Substitutions in a minibinder against a mycobacterial HNH endonuclease

The target is a NUMOD4 motif-containing HNH endonuclease from Mycobacteriaceae, possibly a single domain of it.

Target sequence: MPNATAQESWRPIPGFEGFYDVSDQGRIRTVSRMVPTNGGQRRVAERIRTLDTNKAGYKIITLSKGGVRSVKSVHPLVLEAFVGPRPPGMEACHWDGDKGNNALSNLRWDTKRANEQDAVRVGARKLFADQAECPQGHERSEANTYRNPNTGAQMCRECSRIASRAWKAKHHPAREP

Starting binder sequence: MTEAEARRILRLMRAGPQGPAMKRFLHEMFGVDPDDPVEVAIAAQRAYVEAQESLAELERRRRQ

The predicted pose of the binder on its target:
Amino acid sequence: MPNATAQESWRPIPGFEGFYDVSDQGRIRTVSRMVPTNGGQRRVAERIRTLDTNKAGYKIITLSKGGVRSVKSVHPLVLEAFVGPRPPGMEACHWDGDKGNNALSNLRWDTKRANEQDAVRVGARKLFADQAECPQGHERSEANTYRNPNTGAQMCRECSRIASRAWKAKHHPAREP
Amino acid sequence: MTEAEARRILRLMRAGPQGPAMKRFLHEMFGVDPDDPVEVAIAAQRAYVEAQESLAELERRRRQ
Repeated sequence: MPNATAQESWRPIPGFEGFYDVSDQGRIRTVSRMVPTNGGQRRVAERIRTLDTNKAGYKIITLSKGGVRSVKSVHPLVLEAFVGPRPPGMEACHWDGDKGNNALSNLRWDTKRANEQDAVRVGARKLFADQAECPQGHERSEANTYRNPNTGAQMCRECSRIASRAWKAKHHPAREP
Repeated sequence: MTEAEARRILRLMRAGPQGPAMKRFLHEMFGVDPDDPVEVAIAAQRAYVEAQESLAELERRRRQ
């Protein structure tokens, strides 16, 4: 049995209460329940479901209720279960841009515009984090590595200084409101 | 919620939903345990949505 005080939190998926739960880590499980058979009852056991990935890179799952199958993206289910229904005009978004990272802490409800801007910023960060040197050949020493405390991303400080100066010169003109 | 409070919440969220400034804000305002990442995430997300809705409502009232 899981230790309720230390680990993963689970909540019913709205609309599928008694059938499926979603966790704060983006996993889906069946809910243990009794189902009728022709002569009695049998237990359907709790089990962690395997997720699929669509062409766009989002984690998806097919849920069944009442003989009806529905394909759902996982990240909105996490937000709906833990935070609340999708606010009008908003969509479910990933802070780090990793569409497979559906931990509640990496998700938010936000506008489409904000999500598109974050995808650009995070894409540049991800490329730096996976290499011993940045693309410009700067060492990834502790002195030259910035760690974003919110996302855990690691970036080259020297490249960040260069890009930040160039970006500000282009996108912060004197007439900016 | 005031416009200033809403804008502060937006800034805290952009700085990091699990960052020390957000955790302190949530602890002080709502008693959230800063060492419980699920509780922090829920509270930060709800505050962020409320702030965005509050700012959108203020913008609508200015136009009408």

All structures and outcomes described here are predictions from a structural model, and none has been verified by measurement.

The first variant carries Ala15→Gly in the binder's first helix, where the alanine makes no steady contact with the target. The predicted verdict on binding is neutral, so the starting design remains the baseline, the design each variant is built from and compared with. Glycine makes no steady contact either, although the binder's nearby Pro17 now rests against the target's Ser105. The lost methyl group probably contributes little to the interface.

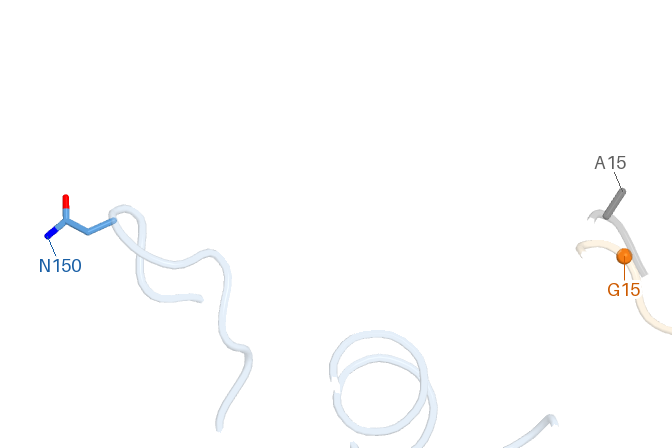
Ala15→Gly near the target's Asn150, with the old side chain in gray, the new residue in orange and the target in blue. Here and below, any dashes link polar atoms that lie close in one sampled model; only those that persist from model to model count as bonds in the text.

Met13→Ile, in the same helix, replaces a methionine that lies against Trp95 in a target loop. In short, binding is likely unchanged, and the baseline stays. The binder shifts its pose, but isoleucine still meets Trp95, apparently serving about as well against the aromatic ring.

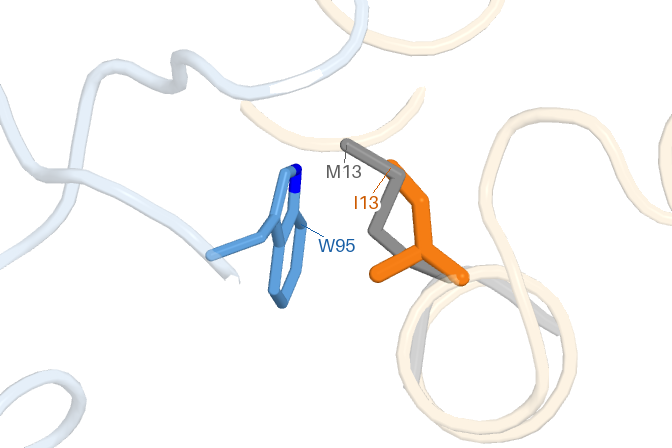
Met13→Ile beside the target's Trp95, with the old binder laid onto the new pose.

Ala41→Leu enlarges a residue in the binder's third helix that touches the target's Leu104. This substitution is expected to raise affinity, and the variant becomes the baseline. The pose shifts, and leucine reaches Ser105 as well as Leu104. The longer hydrophobic side chain probably covers surface on this target helix that alanine leaves open.

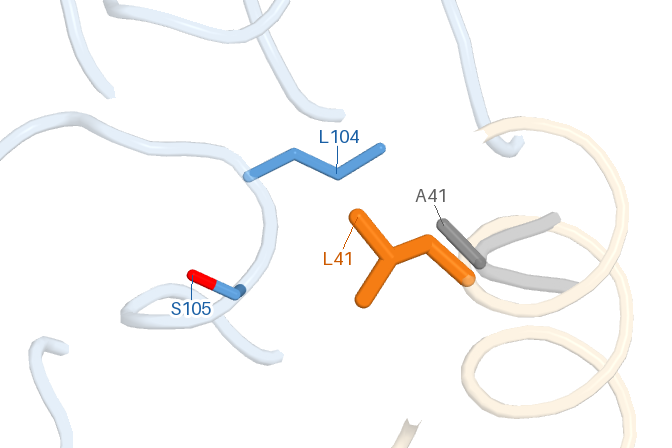
Ala41→Leu with the target's Leu104 and Ser105, the old binder laid onto the new pose.

Further along the third helix comes Gln52→Ala. In the baseline, the glutamine contacts the target's Met90 and Asp110 and hydrogen bonds to the backbone of Trp109. With alanine in place, the binder is predicted to hold the target more loosely, so the glutamine stays. In the shifted pose, alanine only grazes Met90, suggesting that this position needs length and a polar tip to engage the target.

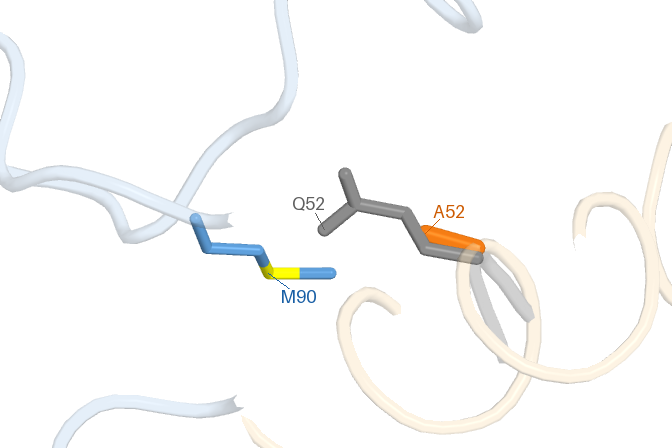
Gln52→Ala near the target's Met90, with the old binder laid onto the new pose.

Tyr48→Arg alters a third-helix residue that only brushes the target strand at Arg108, Trp109 and Asp110. The prediction is weaker affinity, and the substitution is set aside. Arginine forms a salt bridge with Asp110 and a hydrogen bond to the Trp109 backbone, but it also lies against the like-charged Arg108. As the pose moves, the binder's Gln52 gains a hydrogen bond to Asp110, while its Met13 loses Trp95. Charge repulsion and lost packing may outweigh the new bonds.

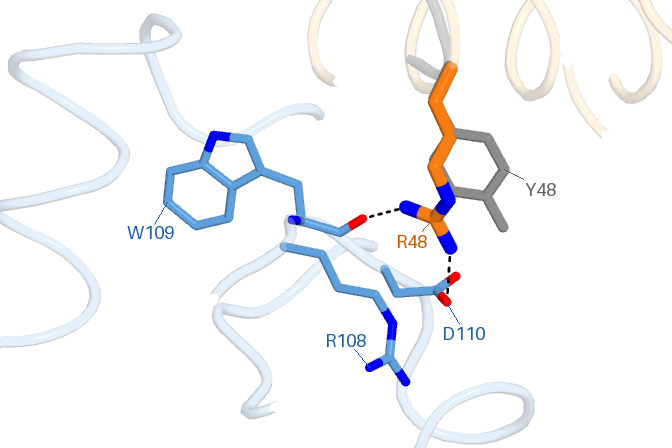
Tyr48→Arg with the target's Arg108, Trp109 and Asp110, the old binder laid onto the new pose.

Leu41→Phe puts an aromatic ring where the binder's leucine meets the target's Leu104 and Ser105. Applied to this binder, it is predicted to be highly detrimental to binding, and leucine is retained. The variant cannot be placed on the target with confidence, so its contacts are unknown. A plausible reading is that the site has room for more than alanine but not for a broad, rigid ring.

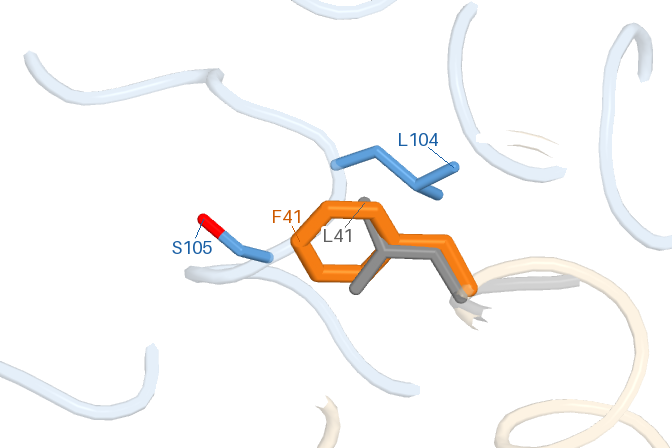
Leu41→Phe beside the target's Leu104 and Ser105, with the variant laid onto the earlier pose.

Gln45→Trp changes the middle of the third helix, where glutamine rests on the target's Val83 and hydrogen bonds to the backbones of Leu104 and Leu107. Here the computed verdict is strongly unfavorable, and the baseline stands. No reliable binding pose emerges. The bulky, largely nonpolar indole is probably a poor fit for a spot lined by polar backbone groups.

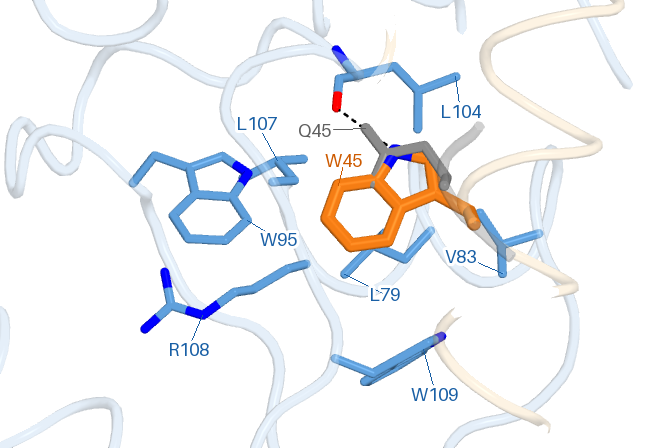
Gln45→Trp among the target's Leu79, Val83, Trp95, Leu104, Leu107, Arg108 and Trp109.

Tyr48→Leu returns to the binder tyrosine that lightly touches the target's Arg108, Trp109 and Asp110. The short version is that binding is likely much worse, so tyrosine stays. Leucine contacts only Arg108, the pose shifts, and the binder's Gln52 picks up a hydrogen bond to Asp110. Since arginine also loses ground here, an uncharged ring with a polar tip may suit this mixed-charge surface, though the tyrosine's faint contacts do not explain so large a drop.

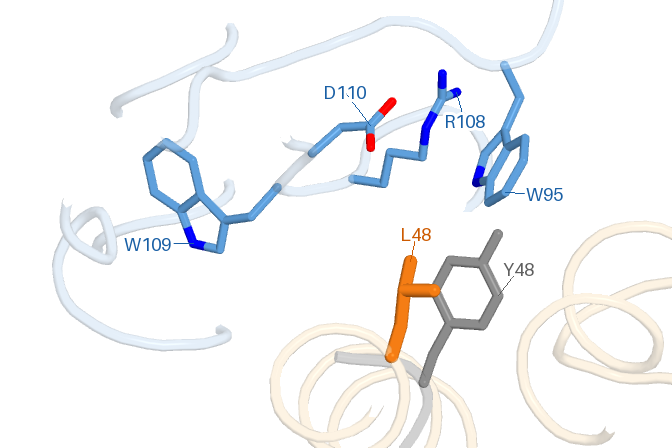
Tyr48→Leu with the target's Trp95, Arg108, Trp109 and Asp110.

Met13→Leu places another branched side chain where the binder's methionine meets the target's Trp95. It is expected to lower affinity and is not carried forward. Leucine still touches Trp95, and in the shifted pose the binder's Gln52 again bonds to Asp110. The contacts do not reveal why leucine fares worse when isoleucine is tolerated.

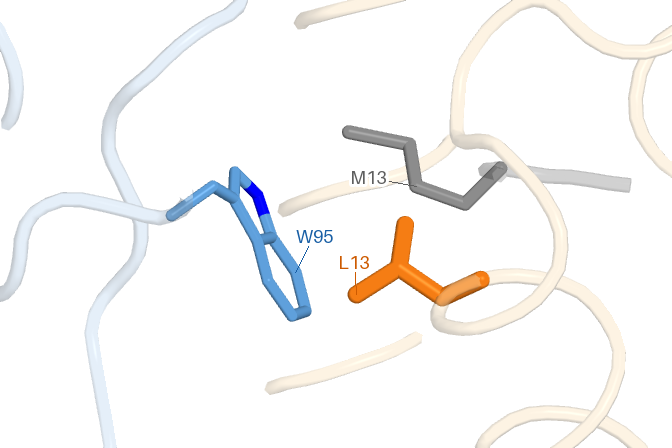
Met13→Leu beside the target's Trp95.

Gln45→Met swaps in a nonpolar side chain of similar length for the glutamine that touches the target's Val83 and bonds to the Leu104 and Leu107 backbones. With this substitution, the modelled binder grips the target less tightly, and the baseline is kept. Methionine nestles against all of these residues but loses the hydrogen bonds, while the pose shifts and the binder's Gln52 bonds to Asp110. Hydrophobic packing seems a poor trade for polarity beside the target's backbone.

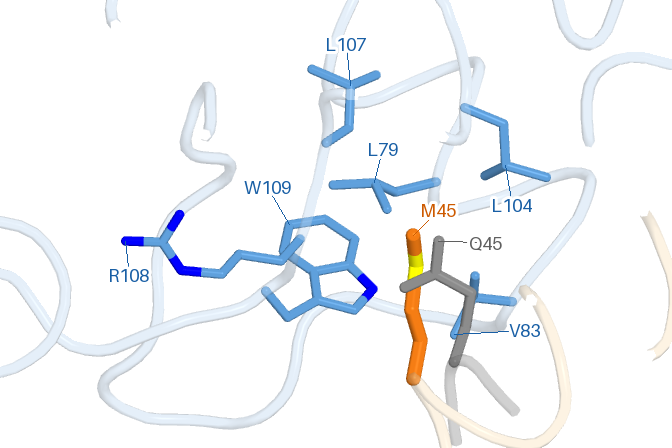
Gln45→Met among the target's Leu79, Val83, Leu104, Leu107, Arg108 and Trp109.

Gln52→Lys puts a positive charge on the binder residue that contacts the target's Met90 and Asp110 and bonds to the Trp109 backbone. The prediction is improved affinity, and this variant, which also carries Leu41, becomes the baseline. The pose shifts, and lysine keeps the Met90 contact while exchanging the backbone hydrogen bond for a salt bridge with Asp110. Its long carbon chain and charged tip probably suit these neighbors, providing reach that alanine lacks.

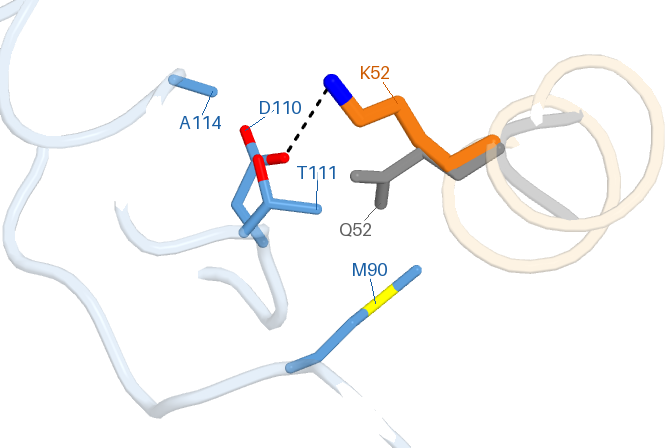
Gln52→Lys with the target's Met90, Asp110, Thr111 and Ala114, the old binder laid onto the new pose.

Next is Gln45→Leu. In the current baseline, the glutamine lies against the target's Val83 and Arg108 and hydrogen bonds to the Leu107 backbone. Leucine is predicted to be very harmful to binding and is discarded. The variant has no dependable pose. Leucine is nonpolar like methionine, and its branched shape may be harder still to accommodate beside the backbone.

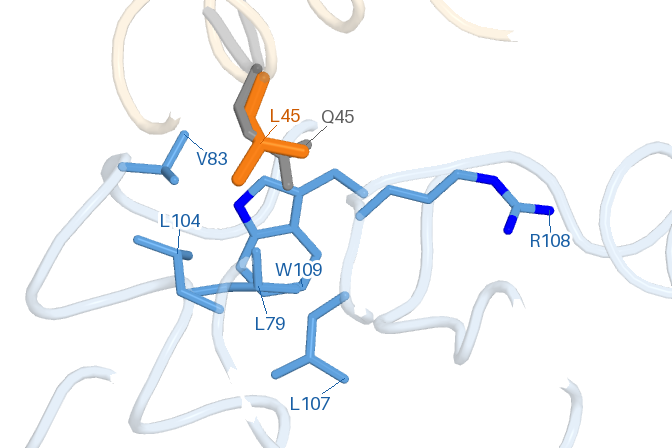
Gln45→Leu among the target's Leu79, Val83, Leu104, Leu107, Arg108 and Trp109, with the variant laid onto the earlier pose.

Glu39→Arg reverses the charge of a third-helix residue that has no lasting contact with the target. The predicted verdict is neutral, and the baseline keeps its glutamate. The new arginine comes near the target's Arg11, a like charge, at no evident cost. The position may be peripheral enough for water to screen the repulsion.

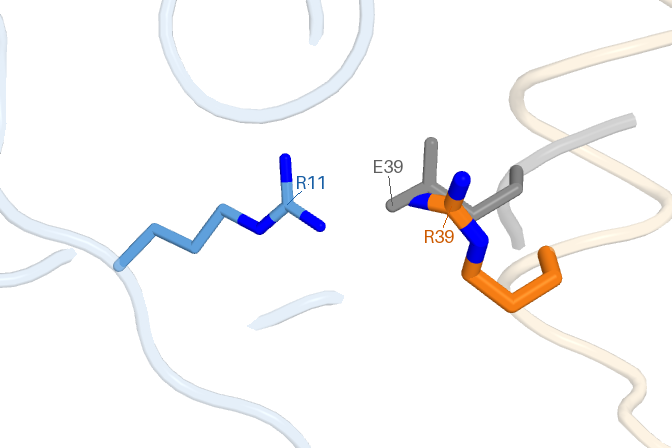
Glu39→Arg near the target's Arg11.

Gln45→Phe introduces a ring in place of the glutamine that touches the target's Val83 and Arg108 and bonds to the Leu107 backbone. In brief, binding is likely far worse, and the substitution is dropped. As with tryptophan, the model finds no convincing placement for the binder. Bulk and a lack of polarity are both plausible causes.

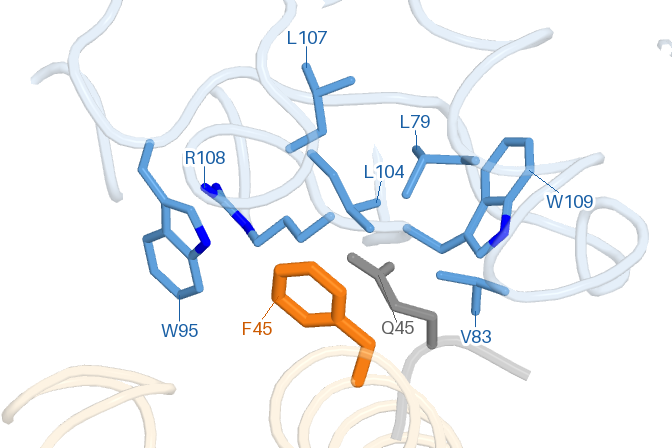
Gln45→Phe among the target's Leu79, Val83, Trp95, Leu104, Leu107, Arg108 and Trp109.

Gln45→Asn keeps the amide but shortens the side chain that reaches the target's Val83, Arg108 and Leu107 backbone. It is expected to increase affinity, and the variant becomes the baseline. Asparagine retains only the Val83 contact, while the binder's Val38 gains a contact with the target's Asp24. The backbone hydrogen bond thus appears dispensable. The contacts do not fully explain the gain, but a compact polar residue may let the helix sit more comfortably, consistent with the losses for every larger, more hydrophobic replacement.

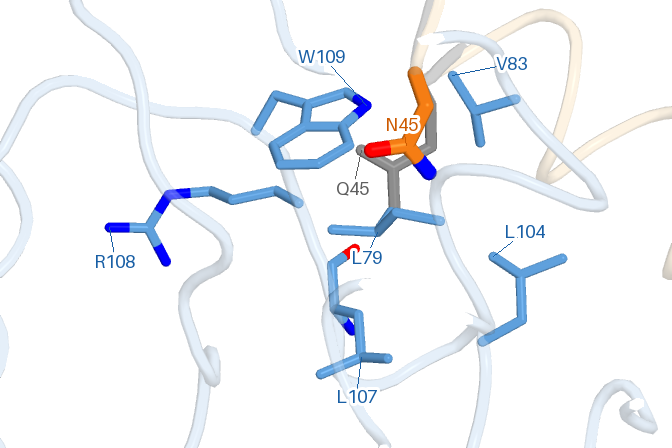
Gln45→Asn among the target's Leu79, Val83, Leu104, Leu107, Arg108 and Trp109.

The best design overall combines Ala41→Leu, Gln52→Lys and Gln45→Asn. It is predicted to bind far better than the starting design, and its interface is modelled with confidence.

Final binder sequence: MTEAEARRILRLMRAGPQGPAMKRFLHEMFGVDPDDPVEVLIAANRAYVEAKESLAELERRRRQ

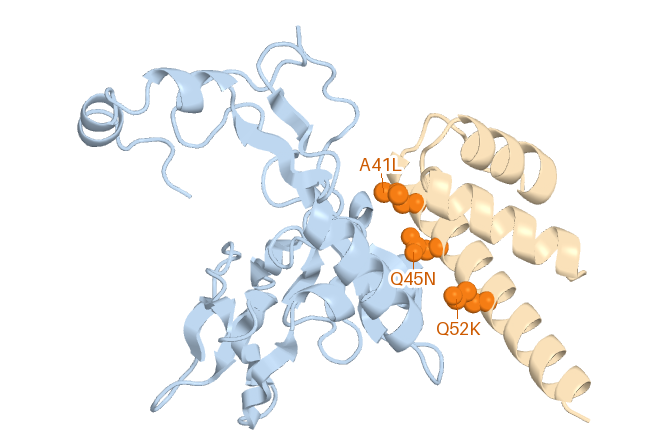
The whole final complex, with the target in pale blue, the binder in pale orange and the side chains that differ from the start as orange spheres.

Against this target, the predictions favor an interface carried mainly by the binder's third helix. They favor a medium aliphatic side chain at position 41, leucine, against the target's Leu104 and Ser105, and a small polar one at 45, asparagine, against Val83. Position 48 does best with tyrosine, which in the final design lies on the target's Arg108 and Asp110 and hydrogen bonds to the latter. Position 52 prefers a long, positively charged lysine that spans Met90 and pairs with Asp110. From the first helix, methionine or isoleucine at 13 covers the target's Trp95.

Other binder residues complete the modelled interface, though their preferences are untested: Val38 meets the target's Asp24 and Phe82, Ile42 meets Phe82, Arg46 bonds to the Val83 backbone, and Val49 touches Pro87, Met90 and Trp109. The predictions disfavor phenylalanine at 41, hydrophobic or aromatic residues at 45, arginine or leucine at 48, alanine at 52 and leucine at 13, while the substitutions tried at 15 and 39 make little difference.